Shaping an antibody against a DUF5615 protein

The binder covers a surface of short helices and loops on a bacterial DUF5615 domain-containing protein, where lysines and arginines lie among small nonpolar side chains. All structures and outcomes here are model predictions, untested by experiment.

Target: MKVLLDECVPRKFAALLPGHSVTTVVQAGWKGIANGELLKTASENFDVFISVDRNISFQLNVYAVPVAIIVIHSLSTRLKDIQKFAPAVLKILEQPLTKNFYHVGD

Starting antibody Fv: VH: EVQLVESGGGLVQPGGSLRLSCAASGFTFSKYDMHWVRQAPGKGLEWVSAINADGDPTYYADSVKGRFTISRDNSKNTLYLQMNSLRAEDTAVYYCARLISISNGIITYDAVWGQGTLVTVSS VL: DIQMTQSPSSLSASVGDRVTITCQASQDIDEDVNWYQQKPGKAPKLLIYDSTKLQTGVPSRFSGSGSGTDFTFTISSLQPEDIATYYCQQDHDEKFTFGQGTKVEIK

Co-folded model of the target and the binder:
Amino acid sequence: MKVLLDECVPRKFAALLPGHSVTTVVQAGWKGIANGELLKTASENFDVFISVDRNISFQLNVYAVPVAIIVIHSLSTRLKDIQKFAPAVLKILEQPLTKNFYHVGD
Amino acid sequence: EVQLVESGGGLVQPGGSLRLSCAASGFTFSKYDMHWVRQAPGKGLEWVSAINADGDPTYYADSVKGRFTISRDNSKNTLYLQMNSLRAEDTAVYYCARLISISNGIITYDAVWGQGTLVTVSS
Amino acid sequence: DIQMTQSPSSLSASVGDRVTITCQASQDIDEDVNWYQQKPGKAPKLLIYDSTKLQTGVPSRFSGSGSGTDFTFTISSLQPEDIATYYCQQDHDEKFTFGQGTKVEIK
């Protein structure tokens, strides 16, 4: 799948997703863009957006999610603290996705 | 063999301009982000600029922002640094470097540096 | 921007001594620090990546530790060929900033 990592996801998390084309928001040139605009732009070229922003579902209109979104729930967003969720993220990525939220973590 | 070869250094007056080139060989240049790192005589390493594999985005140290422009030509396997409004404090050896790159979920820590090219800014 | 504050700026030690160099990041950078060795007139050489991982072909007397903001580089038994300047460098963001360097000399 074509995966976009949100700005706050450690960029090296991409190394934990073998078999997928992973791009960060910064690599795409979209640093600092608000979530709504970001997701609309991302939906044109990406299959899934991965975020650590637990508030993203409250920030978006629930009937207009433009792309599949995986939210990693963790008290810390450090790579060493979220890397344990990579197997669960990979499992989600190995199935057909709908334009909805998918939740991983604590 | 992976190689990076810098050229274009020399003596220039303050306020002048120079364009540095870096010829890359032995690897797929278009897959990797590229960096310029400089070292003033007797001083430490200073990161200067980076450019994404696609040529965009670009990033600059505050000390050079607005005066230096990094660019690349992936068809010629060449990295460039256009240096304008040069100052005495820009005097340094300039290194072309391939540092950390993330591609398809793999991080490469194969650090490759050129030999450096000396830029001297003096009246 | 992420600043890397390295100390000491220089040190002098005897062959066989344990040498310790520290680096402090201006923000939490996970374990995203690399350590380089630079000998006079040469380009830098990568020794340690991701704070603790030894690059292929690098002697085991070199080691690194730390996470978050505080990082340490250690030479367990200083050898004559280890005379060099050592740099920490972060790769947490897109601006790969370096520490100021530590010049290591033999007494």

H: and L: mark the binder's heavy and light chains, numbered sequentially rather than by an antibody scheme; unprefixed residues are the target's. Initially, the heavy chain's third binding loop, CDR-H3, lies against Arg11, Lys12 and Ala15, and CDR-H2 meets Val26 and Gln27. Light-chain aspartates pair with Lys12 and Arg78. Each mutant is built from and compared with the baseline, the best design so far.

1. Problem: Does H:Ile106→Arg + H:Ala111→Asp + L:Asp30→Glu compromise recognition? Solution: No, predicted recognition improves. Where isoleucine only grazed Ala15, H:Arg106 forms a backbone-to-backbone hydrogen bond, and nearby H:Asn104 gains contacts with His20 and Ser21, suggesting a better-seated CDR-H3. L:Glu30 stops packing against Leu79 but still bonds to its backbone. Position H:111 stays off the interface. All three swaps enter the baseline.

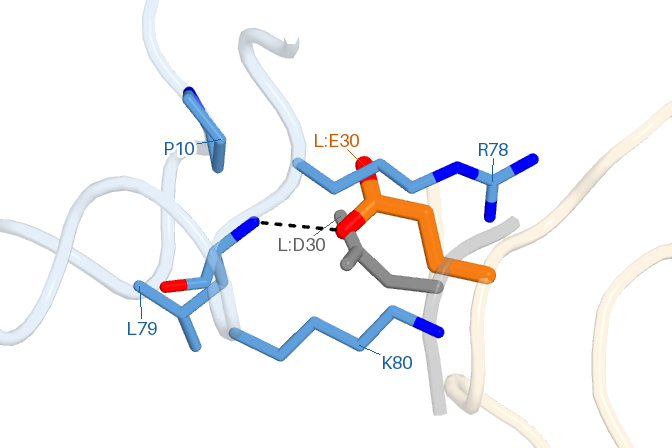
L:Asp30→Glu beside Arg78 and Leu79, with the old side chain gray, the new one orange and target residues blue. Throughout, dashed lines are the polar contacts of just the one model drawn; the text goes by what most predictions agree on, which may be fewer bonds.

2. Problem: Does H:Asn52→Gly + H:Arg106→Pro + L:Glu30→Asp hurt or help? Solution: It hurts predicted binding badly. Proline, which lacks a backbone NH and restricts loop shape, loses the Ala15 bond, and H:Asn104 leaves His20 and Ser21. The shorter L:Asp30 stops packing against Arg78, while H:Gly52 gives up only a faint touch on Gln27. The baseline stands.

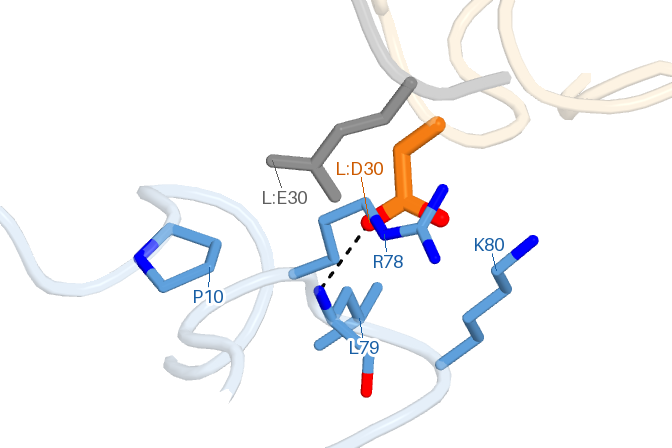
L:Glu30→Asp near Arg78, Leu79 and Lys80.

3. Problem: What follows from H:Ile100→Phe + L:Asp28→Asn + L:Asp93→Ser? Solution: Decline. The predicted drop is steep, with no dependable placement on the target. Neutralizing L:Asp28 removes the charge behind its Arg78 salt bridge, and phenylalanine might crowd Arg11 and Lys12, but these are guesses. L:Asp93 only brushed Arg11. Nothing is kept.

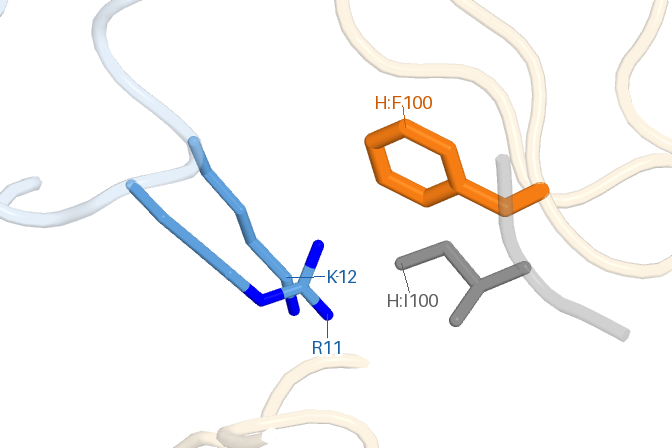
H:Ile100→Phe with Arg11 and Lys12.

4. Problem: Can you help me understand H:Tyr59→Phe + H:Ile107→Glu + L:Asp32→Ser? Solution: Predicted recognition suffers. H:Phe59 keeps Val26 and adds Gln27, but glutamate abandons the isoleucine's packing on Lys12 and Ala15. L:Ser32 offers Lys12 a hydrogen bond in place of a salt bridge. Lysine has a greasy stem and a charged tip, and both seem less well served. The baseline stays.

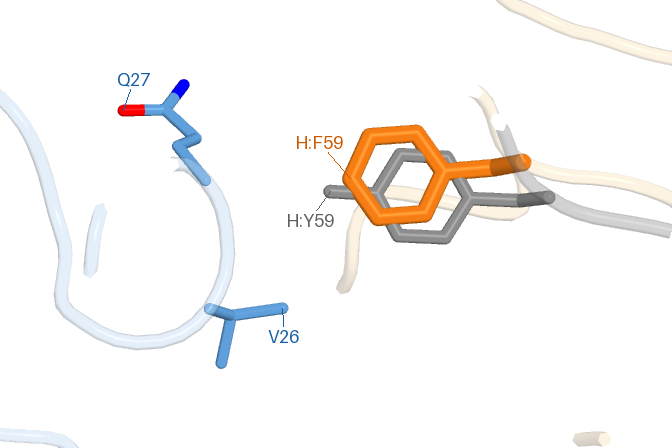
H:Tyr59→Phe beside Val26 and Gln27.

5. Problem: Real talk, is L:Asp28→Glu + L:Asp91→Glu + L:Asp93→Arg bad news? Solution: Yes, predicted binding suffers. L:Glu91 bridges Arg11 as well as Lys12, but L:Glu28 loses Arg78 despite keeping its charge, so reach may matter too. L:Arg93 barely meets Glu7 and Arg11, and H:Asn104 loses His20 and Ser21. These swaps are dropped.

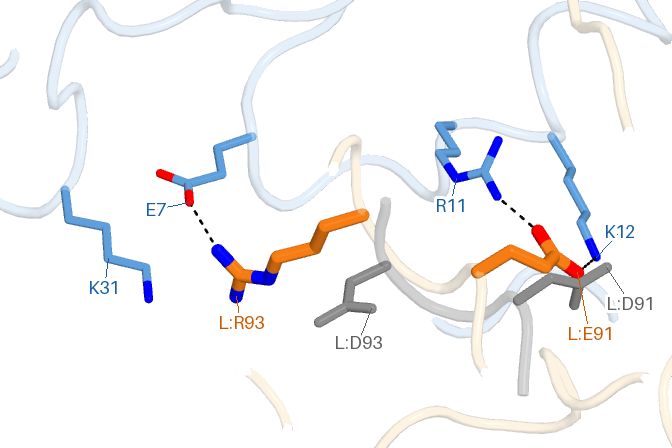
L:Asp91→Glu + L:Asp93→Arg near Glu7, Arg11 and Lys12.

6. Problem: Does H:Asp56→Thr + H:Arg106→Gln + H:Ile107→Pro compromise recognition? Solution: Yes, the model expects it to. Position H:56 still just skims Gln27, but H:106 loses its bond to Ala15 and H:107 its packing on Lys12 and Ala15. H:Ile102 trades Arg11 for Ala15, hinting at a rearranged loop. The baseline holds.

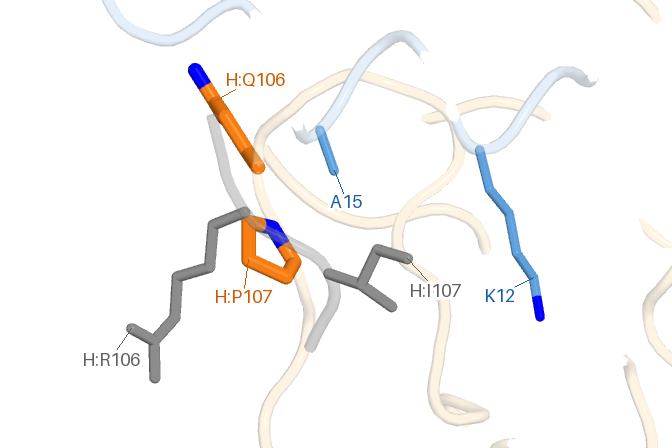
H:Ile107→Pro + H:Arg106→Gln beside Lys12 and Ala15.

7. Problem: Say whether H:Arg106→Met + H:Tyr109→Leu + L:Asp91→Glu hurts or helps. Solution: It hurts predicted binding greatly, and the model cannot settle on a complex. Leucine cannot make the tyrosine's hydrogen bond to Lys12, a plausible cause, although a second Lys12 partner and the residue bonded to Ala15 also change. None is retained.

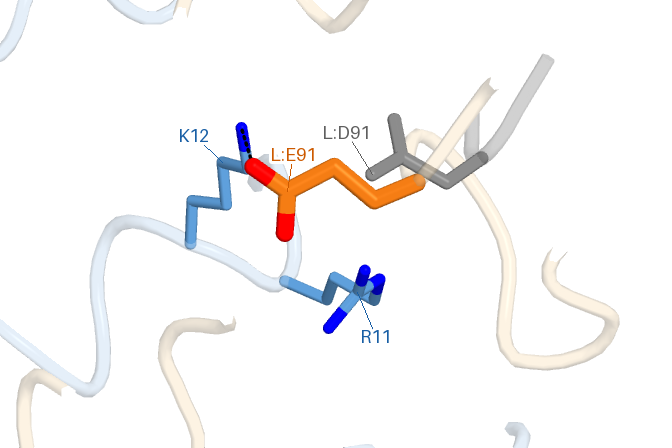
L:Asp91→Glu with Arg11 and Lys12.

8. Problem: What verdict describes the effect of H:Asn104→Ser + H:Gly105→Ser + H:Ile107→Ser? Solution: Decline. Predicted binding falls far, with no reliable docking. H:Asn104 bonded to the backbone of His20 and Val22, H:Gly105 to that of Ala14 and Ala15, and H:Ile107 supplied packing. Glycine allows turns that serine may resist. The baseline remains.

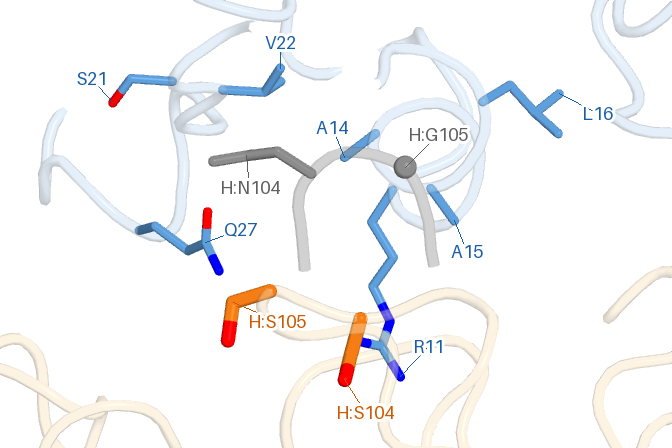
H:Asn104→Ser + H:Gly105→Ser, laid onto the baseline's pose near Ala14, Ala15 and Val22.

9. Problem: I wonder, how does H:Pro57→Phe + H:Tyr59→Leu + L:Glu94→Asp affect recognition? Solution: Predicted recognition improves. The broad ring of H:Phe57 extends contact from Gln27 to Thr23, Ala28 and Phe46. L:Asp94 keeps Val26 while adding an Arg11 salt bridge, a Thr24 hydrogen bond and Gln27 packing. These gains may outweigh H:Leu59's looser touch on Val26. H:Asn104 switches to Gly19's backbone. This becomes the baseline.

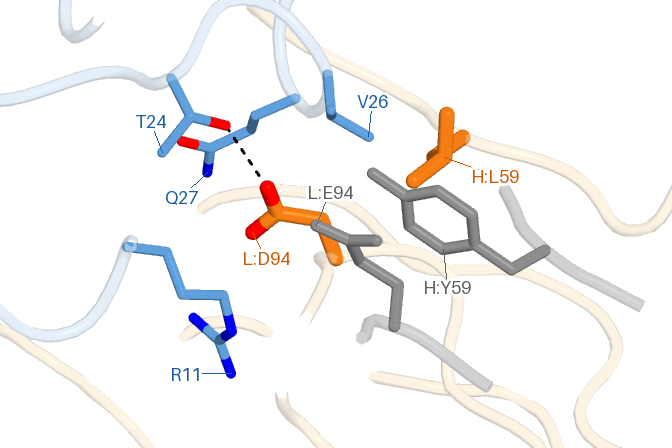
L:Glu94→Asp + H:Tyr59→Leu among Arg11, Thr24, Val26 and Gln27.

10. Problem: Is H:Asn104→Pro + H:Gly105→Asp + L:Asp32→Leu bad news? Solution: Yes, predicted binding suffers severely, and the antibody's position becomes uncertain. Leucine cannot form a salt bridge to Lys12, and proline cannot donate a hydrogen bond to Gly19. Replacing glycine may also strain the loop tip. All three are discarded.

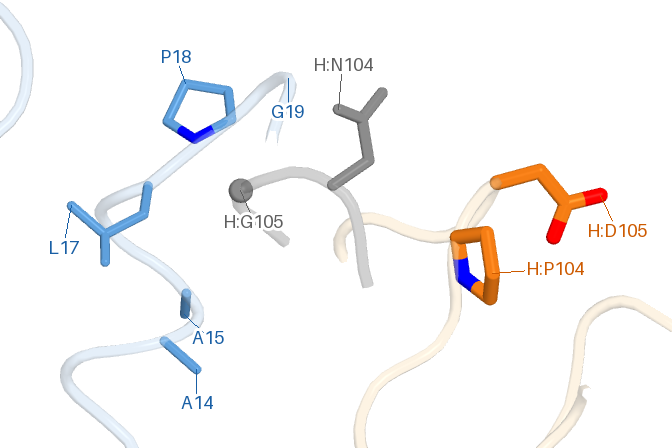
H:Asn104→Pro + H:Gly105→Asp, laid onto the baseline's pose near Ala15, Pro18 and Gly19.

11. Problem: Is recognition compromised by L:Asp28→Val + L:Asp91→Glu + L:Phe96→Ile? Solution: Yes, predicted recognition weakens. Uncharged valine forfeits the Arg78 salt bridge, and L:Ile96 loses the ring's packing against Arg11. L:Glu91 again bridges both Arg11 and Lys12, apparently without compensating. The baseline is unchanged.

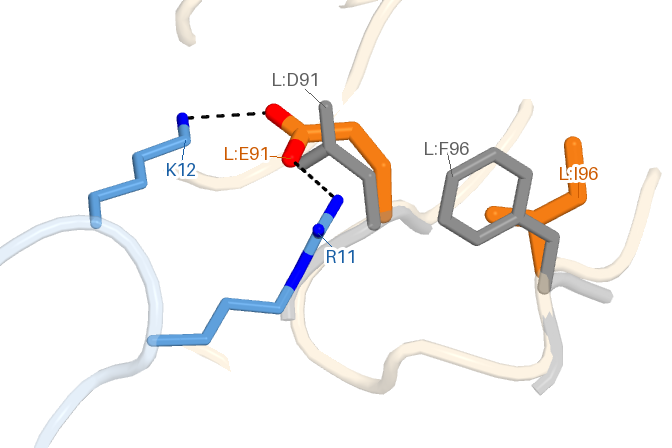
L:Asp91→Glu + L:Phe96→Ile beside Arg11 and Lys12.

12. Problem: Does H:Ile100→Met + L:Asp93→Ser + L:Phe96→Ala hurt or help? Solution: It helps predicted binding. L:Ala96 loses Arg11, but L:Ser93 and L:His92 gain backbone hydrogen bonds to it, and L:Asp94 now packs against it and bonds to Gln27. CDR-L3 perhaps settles more closely around the arginine. H:Met100 remains peripheral, and H:Phe57 retreats to Gln27 alone. These swaps join the baseline, with no way to apportion credit.

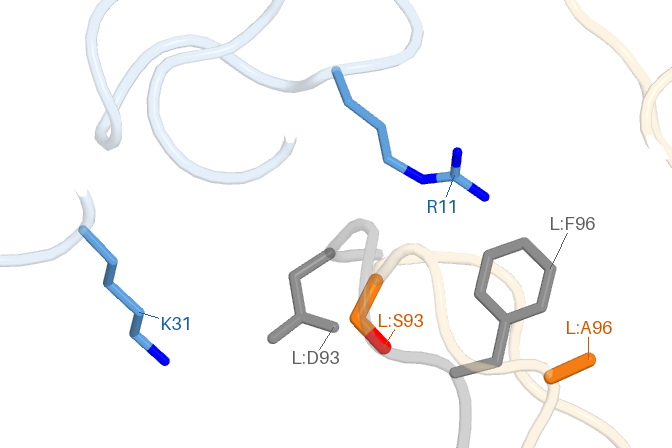
L:Asp93→Ser + L:Phe96→Ala near Arg11 and Lys31.

13. Problem: What does H:Phe57→Arg + L:Glu31→Leu + L:Asp91→Glu bring? Solution: Decline. The predicted loss is large. H:Arg57 touches Thr23 and Gln27, and L:Glu91 still bridges Lys12, but L:Leu31 loses its Arg78 salt bridge. Making the binder less negative probably suits this basic surface poorly. The baseline stands.

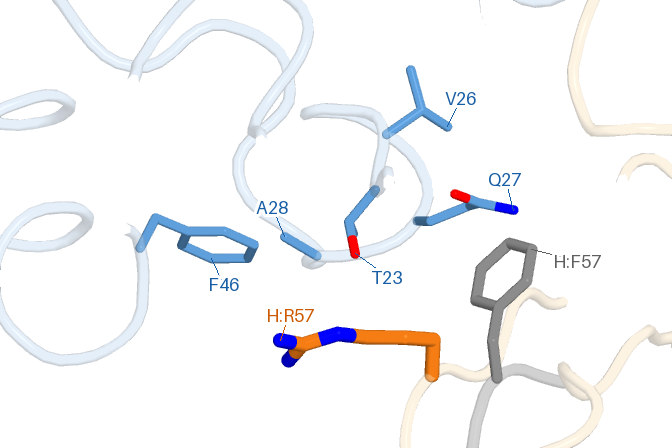
H:Phe57→Arg near Thr23, Gln27 and Phe46.

14. Problem: Could you explain the effect of H:Phe57→Asn + H:Ile107→Asn + L:Glu30→Asp? Solution: Predicted recognition suffers greatly. Positions H:57 and L:30 keep their partners, but polar H:Asn107 holds only Ala15. H:Ile102 also leaves Lys12 and Ala15, and H:Asn104 releases Gly19. Thinner nonpolar cover over Lys12 may be responsible, even though H:Met100 now reaches it. Nothing carries forward.

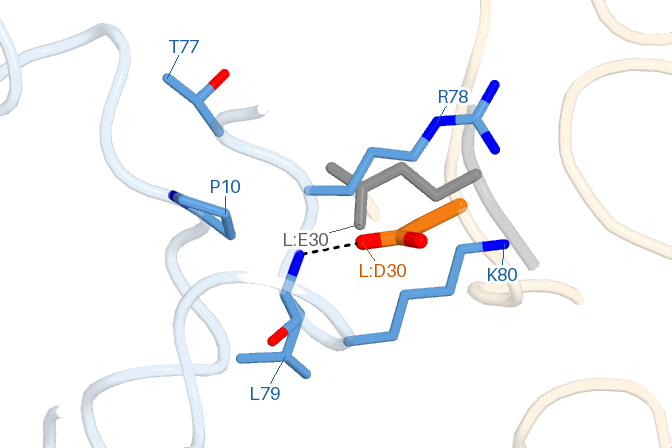
L:Glu30→Asp beside Thr77, Arg78 and Leu79.

15. Problem: Honestly, is H:Ile102→Asp + H:Asn104→Met + H:Tyr109→Glu bad news? Solution: Yes, predicted binding drops sharply. The antibody shifts, all three positions lose steady contact, and H:Ile107 leaves Lys12 and Ala15. Acids may look attractive beside lysine, but here they seem unable to replace nonpolar packing and a well-placed hydroxyl. The baseline stays.

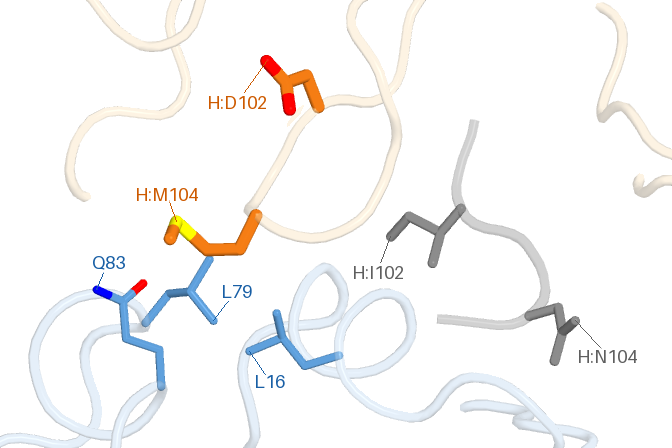
H:Ile102→Asp + H:Asn104→Met near Leu16, Leu79 and Gln83, with the old binder laid onto the new pose.

16. Problem: Does H:Ile107→Val + H:Tyr109→Asp + L:Asp32→Asn compromise recognition? Solution: Yes, heavily, the model predicts. Each swap takes something from Lys12: the smaller valine reaches only Ala15, H:Asp109 loses the hydrogen bond, and L:Asn32 replaces a salt bridge with a neutral hydrogen bond. These losses probably add up. The swaps are set aside.

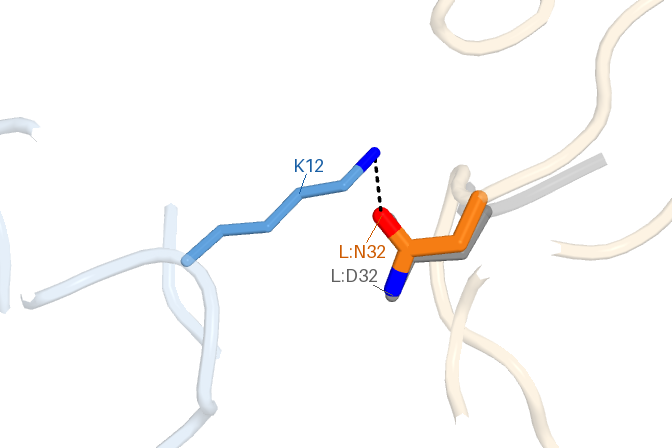
L:Asp32→Asn beside Lys12.

17. Problem: Say whether H:Tyr109→Phe + L:Asp91→Thr + L:Asp94→Leu hurts or helps. Solution: It hurts predicted binding badly, leaving no trustworthy arrangement of the complex. The swaps remove a hydroxyl and a carboxylate that held Lys12, plus the carboxylate paired with Arg11, likely stripping both of key partners. The baseline holds.

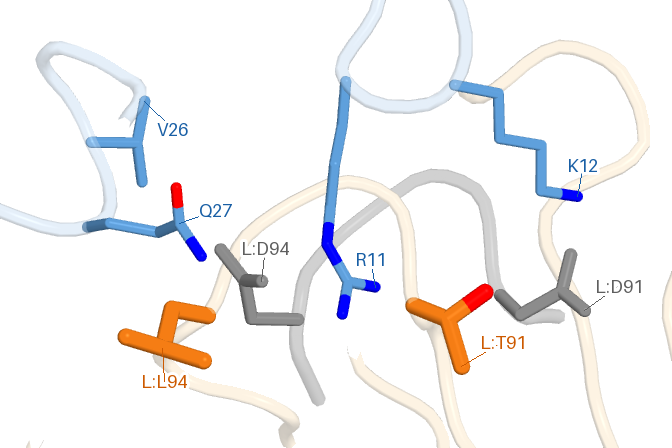
L:Asp94→Leu + L:Asp91→Thr with Arg11, Lys12, Val26 and Gln27.

The best design is mutant 12, which includes the swaps from mutants 1 and 9. It is predicted to bind far better than the start, with a confidently modelled interface.

Final sequence: VH: EVQLVESGGGLVQPGGSLRLSCAASGFTFSKYDMHWVRQAPGKGLEWVSAINADGDFTLYADSVKGRFTISRDNSKNTLYLQMNSLRAEDTAVYYCARLMSISNGRITYDDVWGQGTLVTVSS VL: DIQMTQSPSSLSASVGDRVTITCQASQDIEEDVNWYQQKPGKAPKLLIYDSTKLQTGVPSRFSGSGSGTDFTFTISSLQPEDIATYYCQQDHSDKATFGQGTKVEIK

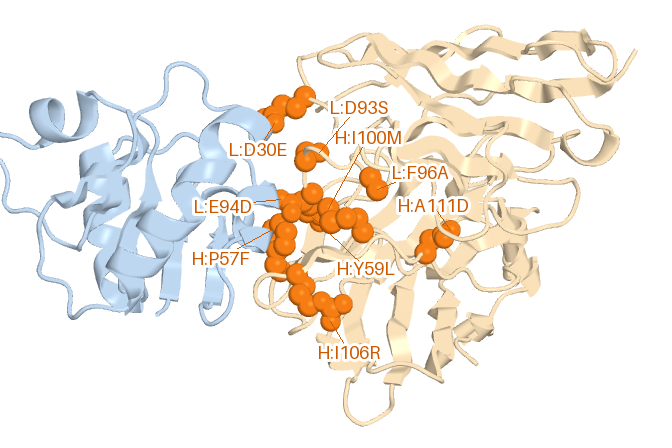
The final complex, target pale blue and binder pale orange, with side chains that differ from the start as orange spheres.

Because swaps come in groups, individual preferences are inferences. The predictions favor surrounding Lys12 with aspartates at L:32, L:50 and L:91, tyrosine at H:109, and isoleucines at H:102 and H:107 that also cover Ala15. For Arg11 they favor L:Asp94 and backbone hydrogen bonds from L:91 through L:93, with a small L:96 tolerated. Arg78 suits the acidic cluster of L:Asp28, L:Glu30 and L:Glu31. At the edges, H:Phe57 rests on Gln27, and H:Asn104, beside H:Gly105, bonds to exposed target backbone.

The predictions argue against neutralizing those acids, putting prolines into the CDR-H3 tip, or trading its isoleucines and tyrosine for charged side chains. Extra salt bridges are no guarantee either: every mutant carrying L:Asp91→Glu falls short of its baseline.